# Redesigning an antibody against riboflavin kinase

The target is riboflavin kinase from Thermoprotei.

Target sequence: MRILLKARYIKGFDKARYFMRLEPYKNIFRQYLGKDPFEGTFNIKVQNISYKDLVNKCKNTMTIPDFHYNGRILGGLYIWRGEMKDLGEILVIRPFRSSHEEDVLEIVSDKIISKSLDVKPGDLIELYIDC

Starting antibody Fv, with heavy and light chains each numbered sequentially: VH: QVQLQQWGAGLLKPSETLSLTCAVYGVSFRYKFWYWIRQPPGKGLEWIGEINHRGNTFYNPSLKSRVTISVDTSKNQFSLKLSSVTAADTAVYYCARAVIDNKQPFSKAVDIWGQGTMVTVSS VL: DIQMTQSPSSLSASVGDRVTITCRASQSVIFGLNWYQQKPGKAPKLLIYAADNLESGVPSRFSGSGSGTDFTLTISSLQPEDFATYYCQQAFKPPRTFGQGTKLEIK

Co-folded model of the target and the binder:
């Protein structure tokens, strides 16, 4: 089932996040995208729904548990396939160890989304997810 | 029921271009991955490359300079071209579907194989 | 590229035997390891995905284990239809690479 999410773009960390540079996470995202992911995420604050609601409601939620890699335990995440108009396929993620509010999600793409869509923090964003 | 049917010329001369097509029945291309895999007679399996419904590809580096995989979503088909063939390219060529289990990390696996096409490159 | 090495390259066994086949990756693939069975003249068939998940319709005598670099396929009680060639394949990153195969023959 495909659902529409309405959200606002929020400024996160700088262009790259440390976990996006780690090979296991890149390979997870590459597996779903079919392309190399940009080494950063695009943060959104969704309206009227939390990540917990998505996990409970969406049968197509992908769950990556915590896992061992090179002597470390790396944090897991929830993943949903999605799409944005004029951008194409994306991944929507919620890391288990995120300190953000429950209505904040992150978008992974092969592109720098803010530049590709010419959007600024606060702008309204619409996206579809495979629920 | 999902089925893959493949076709193309099975006998080539050196320097020609191998061209194979795979038709997909019973499922949309979306959220699936489409592989070409080959197997020389009596030998093991070699992944040639993969494509998704949007045309994004990954190729085996050993073949990258000679291989093109394409998708035609309007016909539910994807294709393989391998240029400048030699006797070393003689193999059974399979088209294949790979899927991911949403509940299992690192679960991309081939669950459906085409019937295979024997391609012989004369010496 | 991640190289996959299977052991043994071939083995002979009798019906009813417990058989193990191993696969070693040149670097960690975490759980990204699949097992396929291939009979002569036929396309391969998926047995195990993500190290230890049995594909639908595959008999429960097949099992997989391991993580990181070392993986095992086990057939708990060998049946006549299990004589085939077995391949491991890593699903961690492109290029997708297969082991060289293990031919299981009747003794």
């Amino acid at each position: 089932m495909r659902i529409l999410l309405k959200a606002r773009y929020i400024k996160g960390f700088d262009k790259a996040r440390y976990f996006m540079r780690l090979e296991p996470y890149k390979n997870i995202f590459r597996q779903y995208l079919g392309k190399d992911p940009f080494e950063g995420t695009f943060n959104i604050k969704v309206q009227n729904i939390s990540y917990k609601d998505l996990v409970n409601k969406c049968k197509n939620t992908m769950t990556i548990p915590d896992f061992h890699y090179n002597g470390r335990i790396l944090g897991g995440l929830y993943i949903w396939r999605g799409e944005m108009k004029d951008l194409g396929e994306i991944l929507v993620i919620r890391p288990f160890r995120s300190s953000h509010e429950e209505d904040v999600l992150e978008i992974v793409s092969d592109k720098i989304i803010s530049k590709s869509l010419d959007v600024k923090p606060g702008d309204l964003i619409e996206l579809y997810i495979d629920c | 029921q999902v089925q893959l049917q493949q076709w193309g010329a099975g006998l080539l001369k050196p320097s020609e271009t191998l061209s194979l097509t795979c038709a997909v029945y019973g499922v949309s291309f979306r959220y699936k991955f489409w592989y070409w895999i080959r197997q020389p007679p009596g030998k093991g399996l070699e992944w040639i490359g993969e494509i998704n419904h949007r045309g994004n590809t990954f190729y085996n580096p050993s073949l990258k300079s000679r291989v093109t995989i394409s998708v035609d979503t309007s016909k539910n088909q994807f294709s393989l071209k391998l240029s400048s063939v030699t006797a070393a390219d003689t193999a059974v060529y399979y088209c294949a579907r790979a899927v991911i289990d949403n509940k299992q990390p690192f679960s991309k696996a081939v669950d459906i194989w085409g019937q295979g096409t024997m391609v012989t490159v004369s010496s | 590229d991640i190289q996959m090495t299977q052991s043994p390259s071939s083995l002979s066994a009798s019906v009813g035997d417990r058989v193990t086949i191993t696969c070693r990756a040149s670097q960690s693939v975490i759980f990204g390891l699949n097992w396929y069975q291939q009979k002569p003249g036929k396309a391969p068939k998926l047995l195990i995905y993500a190290a230890d998940n049995l594909e639908s319709g595959v008999p429960s005598r097949f099992s997989g284990s391991g993580s990181g670099t070392d993986f095992t396929l086990t057939i708990s009680s060998l049946q006549p239809e299990d004589f085939a060639t077995y391949y491991c394949q890593q699903a961690f990153k492109p290029p997708r690479t297969f082991g060289q195969g293990t031919k299981l023959e009747i003794k």

All structures and binding changes here are computed predictions, not measurements.

## The heavy-chain loops

The first variant is heavy Y31F+I100M+K108R. Heavy Tyr31, in CDR-H1, rests against target Arg81 and Asp130. In CDR-H3, Ile100 touches target Gln31 and Tyr32, and Lys108 also meets Gln31. The prediction classes the variant as strongly affinity-reducing. No reliable bound structure emerges, so the lost hydroxyl, the more flexible methionine and the bulkier arginine all remain possible causes.

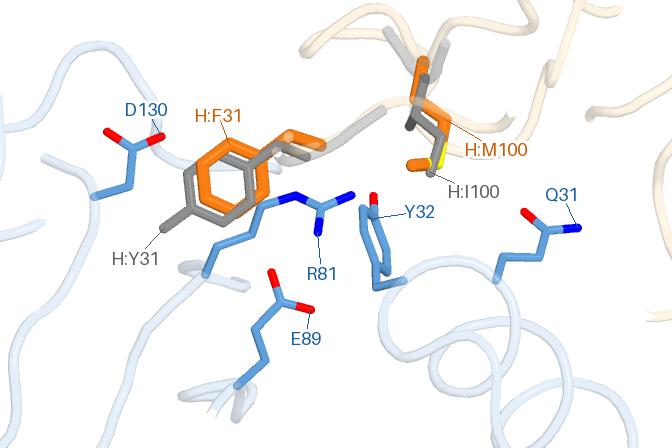
Heavy Y31F and I100M near target Gln31, Tyr32, Arg81 and Asp130, with old side chains gray, new ones orange and target residues blue. Dashes in these pictures mark polar contacts in a single prediction; the text counts only contacts that most of the models share.

Next comes heavy N102Y+P105Y with light S28M. In CDR-H3, Asn102 touches target Met62 and shares a backbone hydrogen bond with Thr63, while Pro105 sits on target Ile64 and Pro65. Light Ser28, in CDR-L1, grazes target Tyr69. Taken together, these replacements appear to disfavor predicted binding heavily. The antibody cannot be placed with confidence. Two large rings may fit poorly against this target strand, though neither is tested alone.

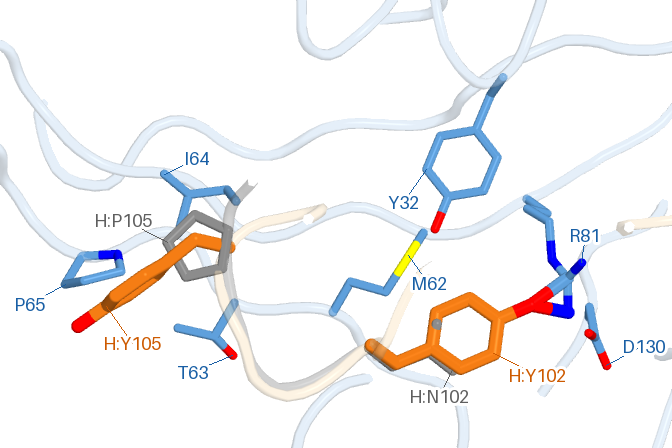
Heavy N102Y and P105Y beside target Met62, Thr63, Ile64 and Pro65.

Heavy R30Y replaces a CDR-H1 arginine that just reaches target Glu83. In predicted binding, it roughly matches the best design so far, which is still the starting antibody. The tyrosine finds no lasting contact, suggesting that the arginine's faint one contributes little in this design.

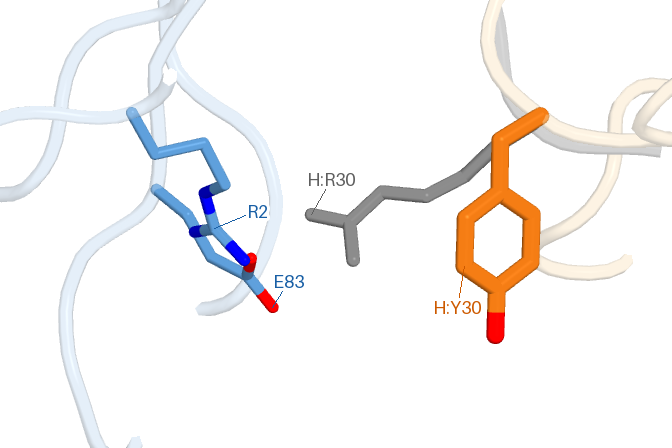
Heavy R30Y with target Arg2 and Glu83.

Heavy K103N removes a positive charge from CDR-H3, where the lysine brushes target Thr61 and Thr63. The computed binding call is essentially no change, and lysine stays. Asparagine brushes the same two threonines, so these neutral neighbors probably have little use for the charge.

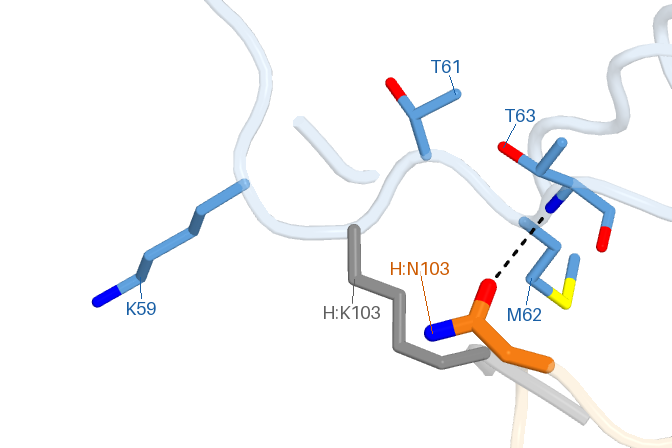
Heavy K103N near target Lys59, Thr61, Met62 and Thr63.

## Around the target helix and its flanks

Light G32A adds a methyl group to a CDR-L1 position with no consistent target contact. Checked in silico, it looks like a binding upgrade and becomes the best design so far. Alanine makes no steady contact either. Elsewhere, the backbone of heavy Pro105 gains a hydrogen bond to target Gln31, while heavy Asn52 loses one to the backbone of target Leu33. The benefit may be indirect: alanine allows fewer backbone shapes than glycine and could steady the loop.

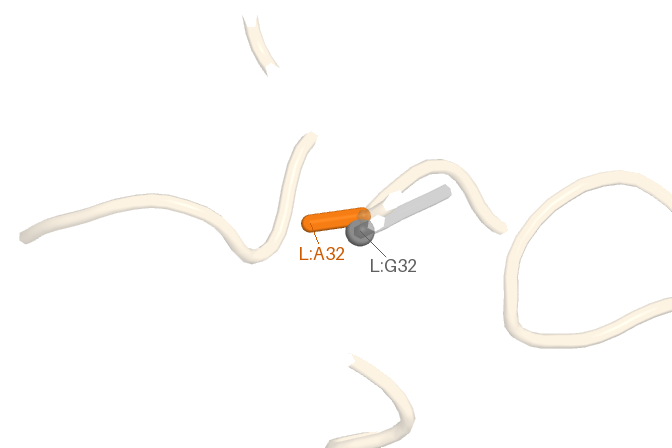
Light G32A, with no target residue close enough to be drawn.

With light Ala32 carried forward, the next variant is heavy F33V+F58L+I100F. Heavy Phe33 in CDR-H1 touches target Gln31, Phe58 in CDR-H2 covers target Arg30, Gly34 and Lys35, and heavy Ile100 meets target Gln31 and Tyr32. The predicted effect is a large reduction in affinity. Heavy Val33 loses touch with the target and Leu58 only skims target Arg30 and Gly34, while heavy Phe100 keeps both partners. Shrinking two aromatic side chains plausibly strips packing from the helix and adjoining loop, although the three effects cannot be separated.

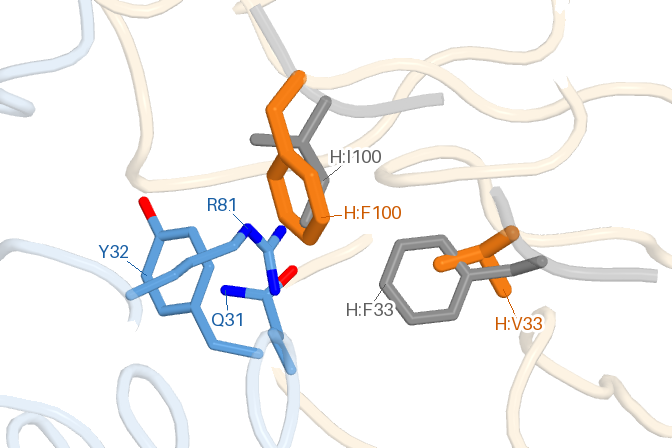
Heavy I100F and F33V with target Gln31, Tyr32 and Arg81.

Heavy Y31D+N102L with light P94V changes three loops. Heavy Tyr31 lies against target Arg81 and Asp130, heavy Asn102 touches target Met62, and light Pro94 in CDR-L3 grazes target Arg30. As a set, the replacements appear to disfavor modelled binding. Heavy Asp31 forms a salt bridge with target Arg81 but also sits near the negative Asp130. Heavy Leu102 contacts target Asn60 and Met62, and light Val94 has no stable partner. Charge repulsion may offset the salt bridge, and the other replacements may add costs of their own.

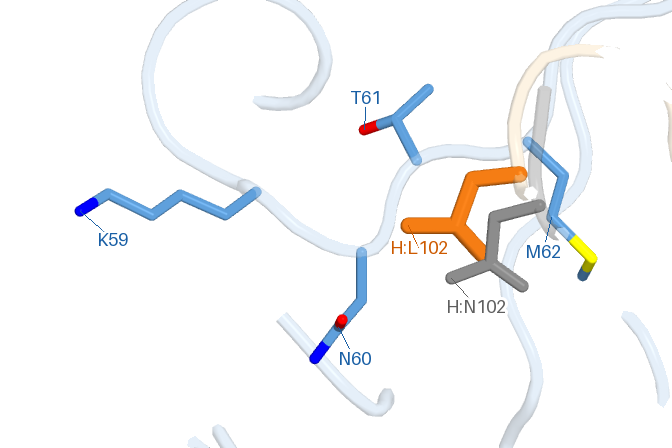
Heavy N102L beside target Lys59, Asn60, Thr61 and Met62.

Heavy K108R now comes alone, replacing the lysine that leans on target Gln31. It is predicted to underperform the best design so far. Arginine keeps only a glancing contact there. Heavy Tyr31 loses target Asp130, and heavy Pro105 trades its hydrogen bond for packing against target Pro65. Since the charge is unchanged, arginine's broader tip probably fits less well in this particular setting.

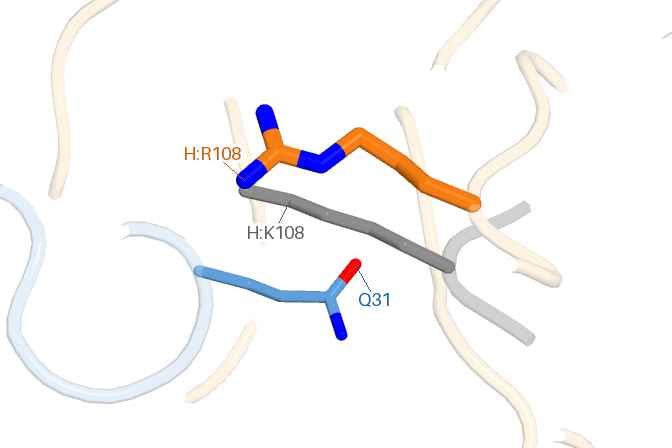
Heavy K108R next to target Gln31.

## CDR-H2 and CDR-L3

Heavy R54Q replaces a CDR-H2 arginine that forms a salt bridge with target Glu83 and lies against Glu89. The predicted binding call is about even, so the variant is not kept. Glutamine retains the Glu89 contact without the salt bridge, which therefore seems dispensable. Surface charge pairs often earn little because both partners must shed water. Heavy Pro105 also loses its hydrogen bond to target Gln31, so that bond alone is unlikely to explain earlier outcomes.

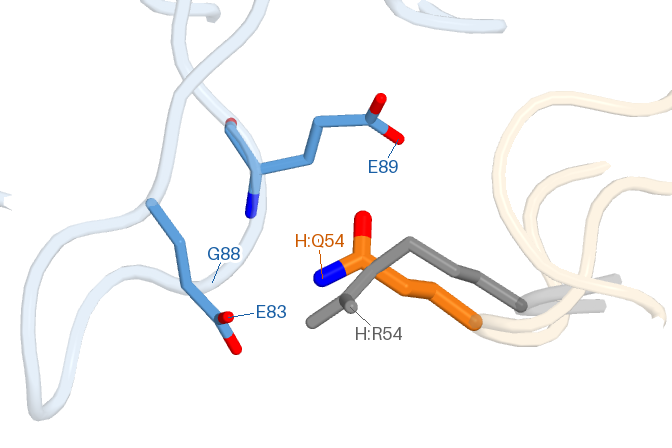
Heavy R54Q with target Glu83, Gly88 and Glu89.

Another variant joins heavy F106S with light F92L+P94F. Heavy Phe106 in CDR-H3 rests on target Ile28. Light Phe92 in CDR-L3 spans target Glu23, Pro24, Asn27 and Tyr69, its backbone hydrogen-bonding to Asn27, and light Pro94 grazes target Arg30. In silico, this looks like a major binding downgrade. There is no trustworthy pose from which to read new contacts. Removing two rings from the helix is a plausible cause, but so is putting a bulky residue in place of a loop proline.

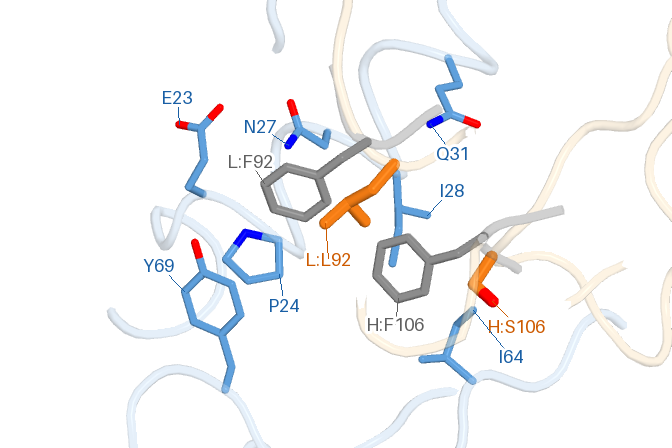
Light F92L and heavy F106S near target Glu23, Pro24, Asn27, Ile28 and Tyr69.

Heavy Y31P+R54G+F58L alters the tyrosine on target Arg81 and Asp130, the arginine on target Glu83 and Glu89, and the phenylalanine over target Arg30, Gly34 and Lys35. The computed classification is affinity-reducing. The proline scarcely reaches Arg81, the glycine holds no contact, and the leucine only brushes Gly34. Thinning three patches at once probably explains the loss, and proline and glycine could also reshape their loops.

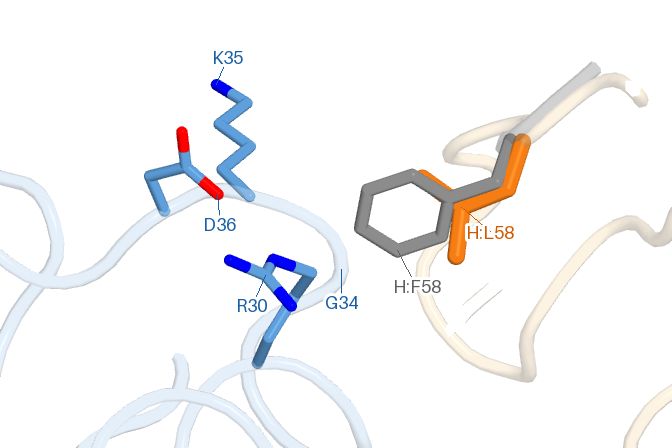
Heavy F58L beside target Arg30, Gly34, Lys35 and Asp36.

Light R96Y replaces a CDR-L3 arginine that has no regular partner on the target. Taken on its own, it appears binding-neutral in the prediction and is set aside. Tyrosine lightly touches target Gln31. Among other shifts, heavy His53 gains a hydrogen bond to target Glu89 while heavy Tyr31 loses target Asp130, so small gains and losses may cancel.

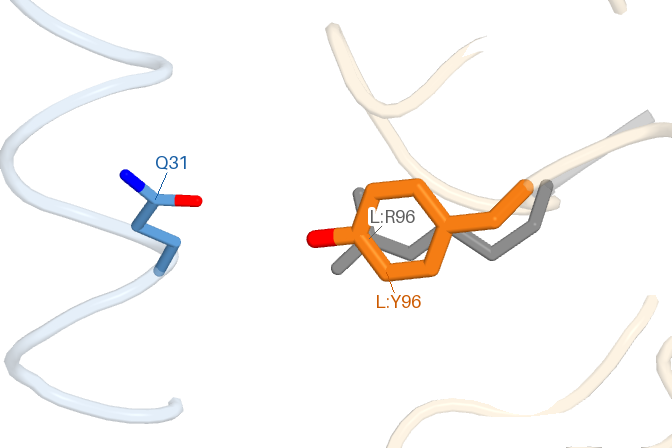
Light R96Y near target Gln31.

Heavy F58I puts a branched side chain in place of the ring on target Arg30, Gly34 and Lys35. Its expected binding about matches the best design so far, and phenylalanine stays. Isoleucine gives up Lys35 but still presses against Arg30 and Gly34. Hydrophobic bulk that covers those two seems sufficient, even without a ring.

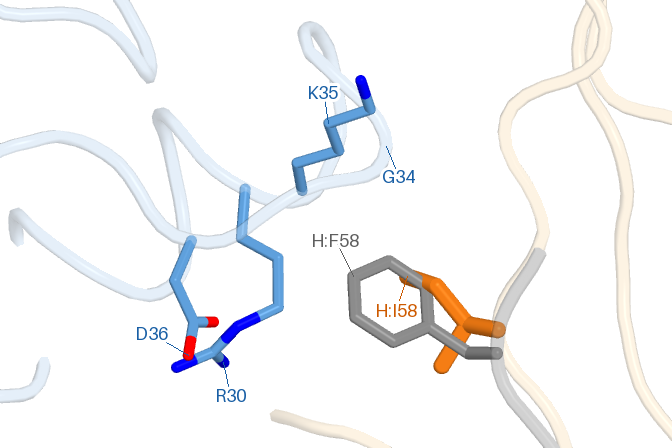
Heavy F58I beside target Arg30, Gly34, Lys35 and Asp36.

Heavy R54N+K108R with light K93G replaces three basic residues. Heavy Arg54 pairs with target Glu83 and touches Glu89, heavy Lys108 meets target Gln31, and light Lys93 in CDR-L3 forms a salt bridge with target Glu23. The predicted binding call is a gain, and all three are carried forward. Both salt bridges disappear. Heavy Asn54 hydrogen-bonds to target Glu89, heavy Arg108 grazes target Gln31, and light Gly93 grazes target Asn27. The short amide may suit Glu89 well, but its share of the gain is unknown. K108R was unfavorable alone, so its companions apparently outweigh or alter its effect.

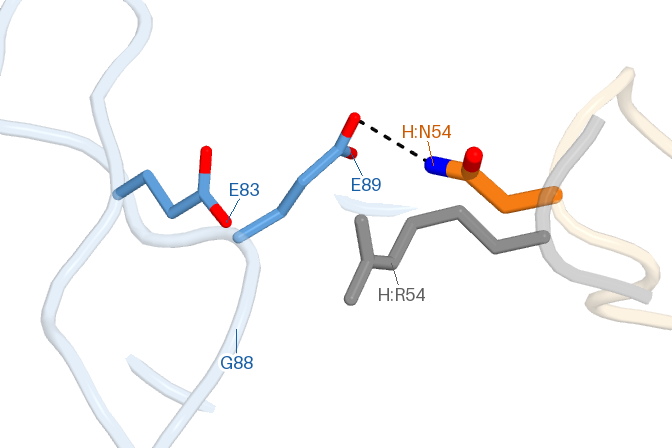
Heavy R54N with target Glu83, Gly88 and Glu89.

## The margins of CDR-H3 and CDR-L3

Heavy V99I+V110I with light R96Y enlarges two CDR-H3 valines and revisits the CDR-L3 arginine. None of the three touches the target consistently. Checked computationally, the variant looks like a binding downgrade. The new residues make no lasting contacts either. Heavy Arg30 and His53 gain polar contacts with target Glu89, heavy Asn102 regains target Met62, and heavy Asn56 loses target Gly34. These contacts do not explain the decline.

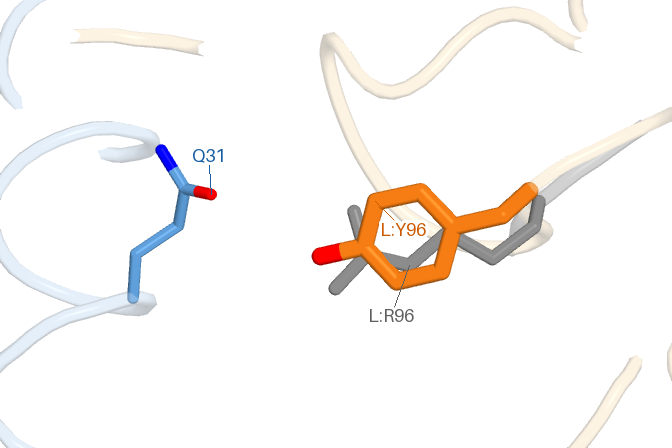
Light R96Y with target Gln31.

Heavy Q104R+V110I with light R96Y leaves heavy Val99 in place and changes Gln104, also in CDR-H3. Again, none of the old residues has a steady target contact. The variant is predicted to be affinity-enhancing and is kept. Of the new residues, only light Tyr96 shows even a faint contact, with target Gln31. Elsewhere, heavy Arg30 forms a salt bridge with target Glu83, heavy Phe33 regains target Tyr32, and heavy Asn52 recovers its hydrogen bond to target Leu33, while some other packing is lost. The effect seems indirect. Comparison with the previous variant suggests that heavy Arg104 helps, that heavy Ile99 hurts, or both.

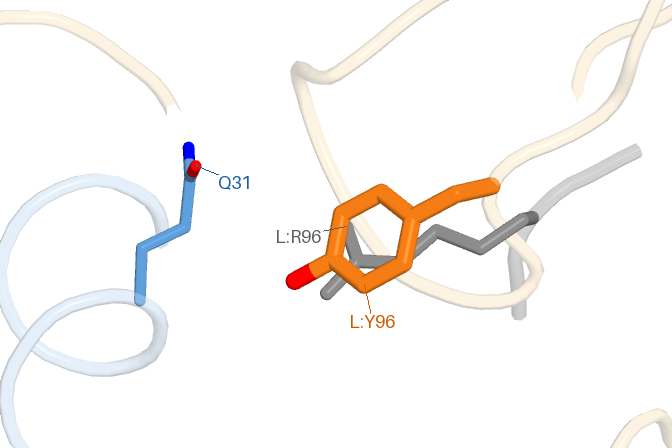
Light R96Y in this variant, beside target Gln31.

## The whole interface

That last variant is the best overall, with a confidently modelled interface and far better predicted binding than the start. It carries heavy R54N+Q104R+K108R+V110I and light G32A+K93G+R96Y.

Final sequences: VH: QVQLQQWGAGLLKPSETLSLTCAVYGVSFRYKFWYWIRQPPGKGLEWIGEINHNGNTFYNPSLKSRVTISVDTSKNQFSLKLSSVTAADTAVYYCARAVIDNKRPFSRAIDIWGQGTMVTVSS VL: DIQMTQSPSSLSASVGDRVTITCRASQSVIFALNWYQQKPGKAPKLLIYAADNLESGVPSRFSGSGSGTDFTLTISSLQPEDFATYYCQQAFGPPYTFGQGTKLEIK

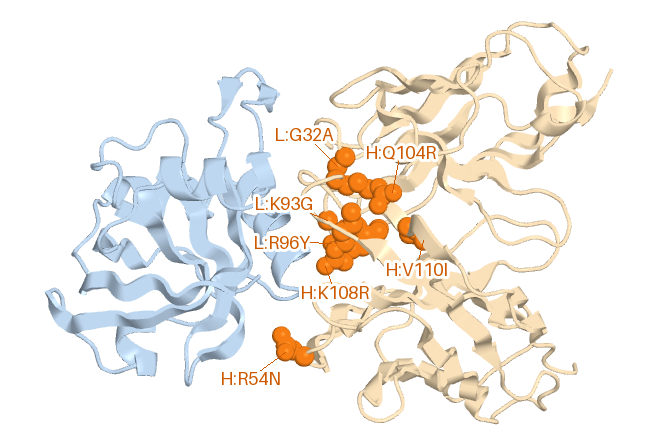
The final complex, with the target pale blue, the antibody pale orange and side chains that differ from the start as orange spheres.

The predictions favor a binder that covers the target helix from Glu23 to Leu33 with hydrophobic side chains. Heavy Phe33 and Ile100 lie on target Gln31 and Tyr32, heavy Phe106 on target Ile28, Ile64 and Phe67, and light Phe92 on target Glu23, Pro24 and Asn27. Hydrogen bonds supplement this packing, including those from heavy Arg108 and the backbone of light Ala91 to target Gln31.

On the flanks, the predictions favor keeping heavy Tyr31 against the mixed charges of target Arg81, Glu89 and Asp130. Heavy position 58 accepts phenylalanine or isoleucine over target Arg30 and Gly34. Heavy position 54 does well with a polar side chain that reaches target Glu89, and it need not be charged. Positions without direct contact matter too: alanine at light 32 is the only replacement that improves predicted binding on its own.

The changes to avoid are shrinking several contact rings together, loading tyrosines onto heavy 102 and 105, and placing an acid beside target Asp130, though each warning rests on combined replacements. Salt bridges are a poor guide by themselves, and a replacement that is neutral or unfavorable alone can still belong to a combination predicted to bind better.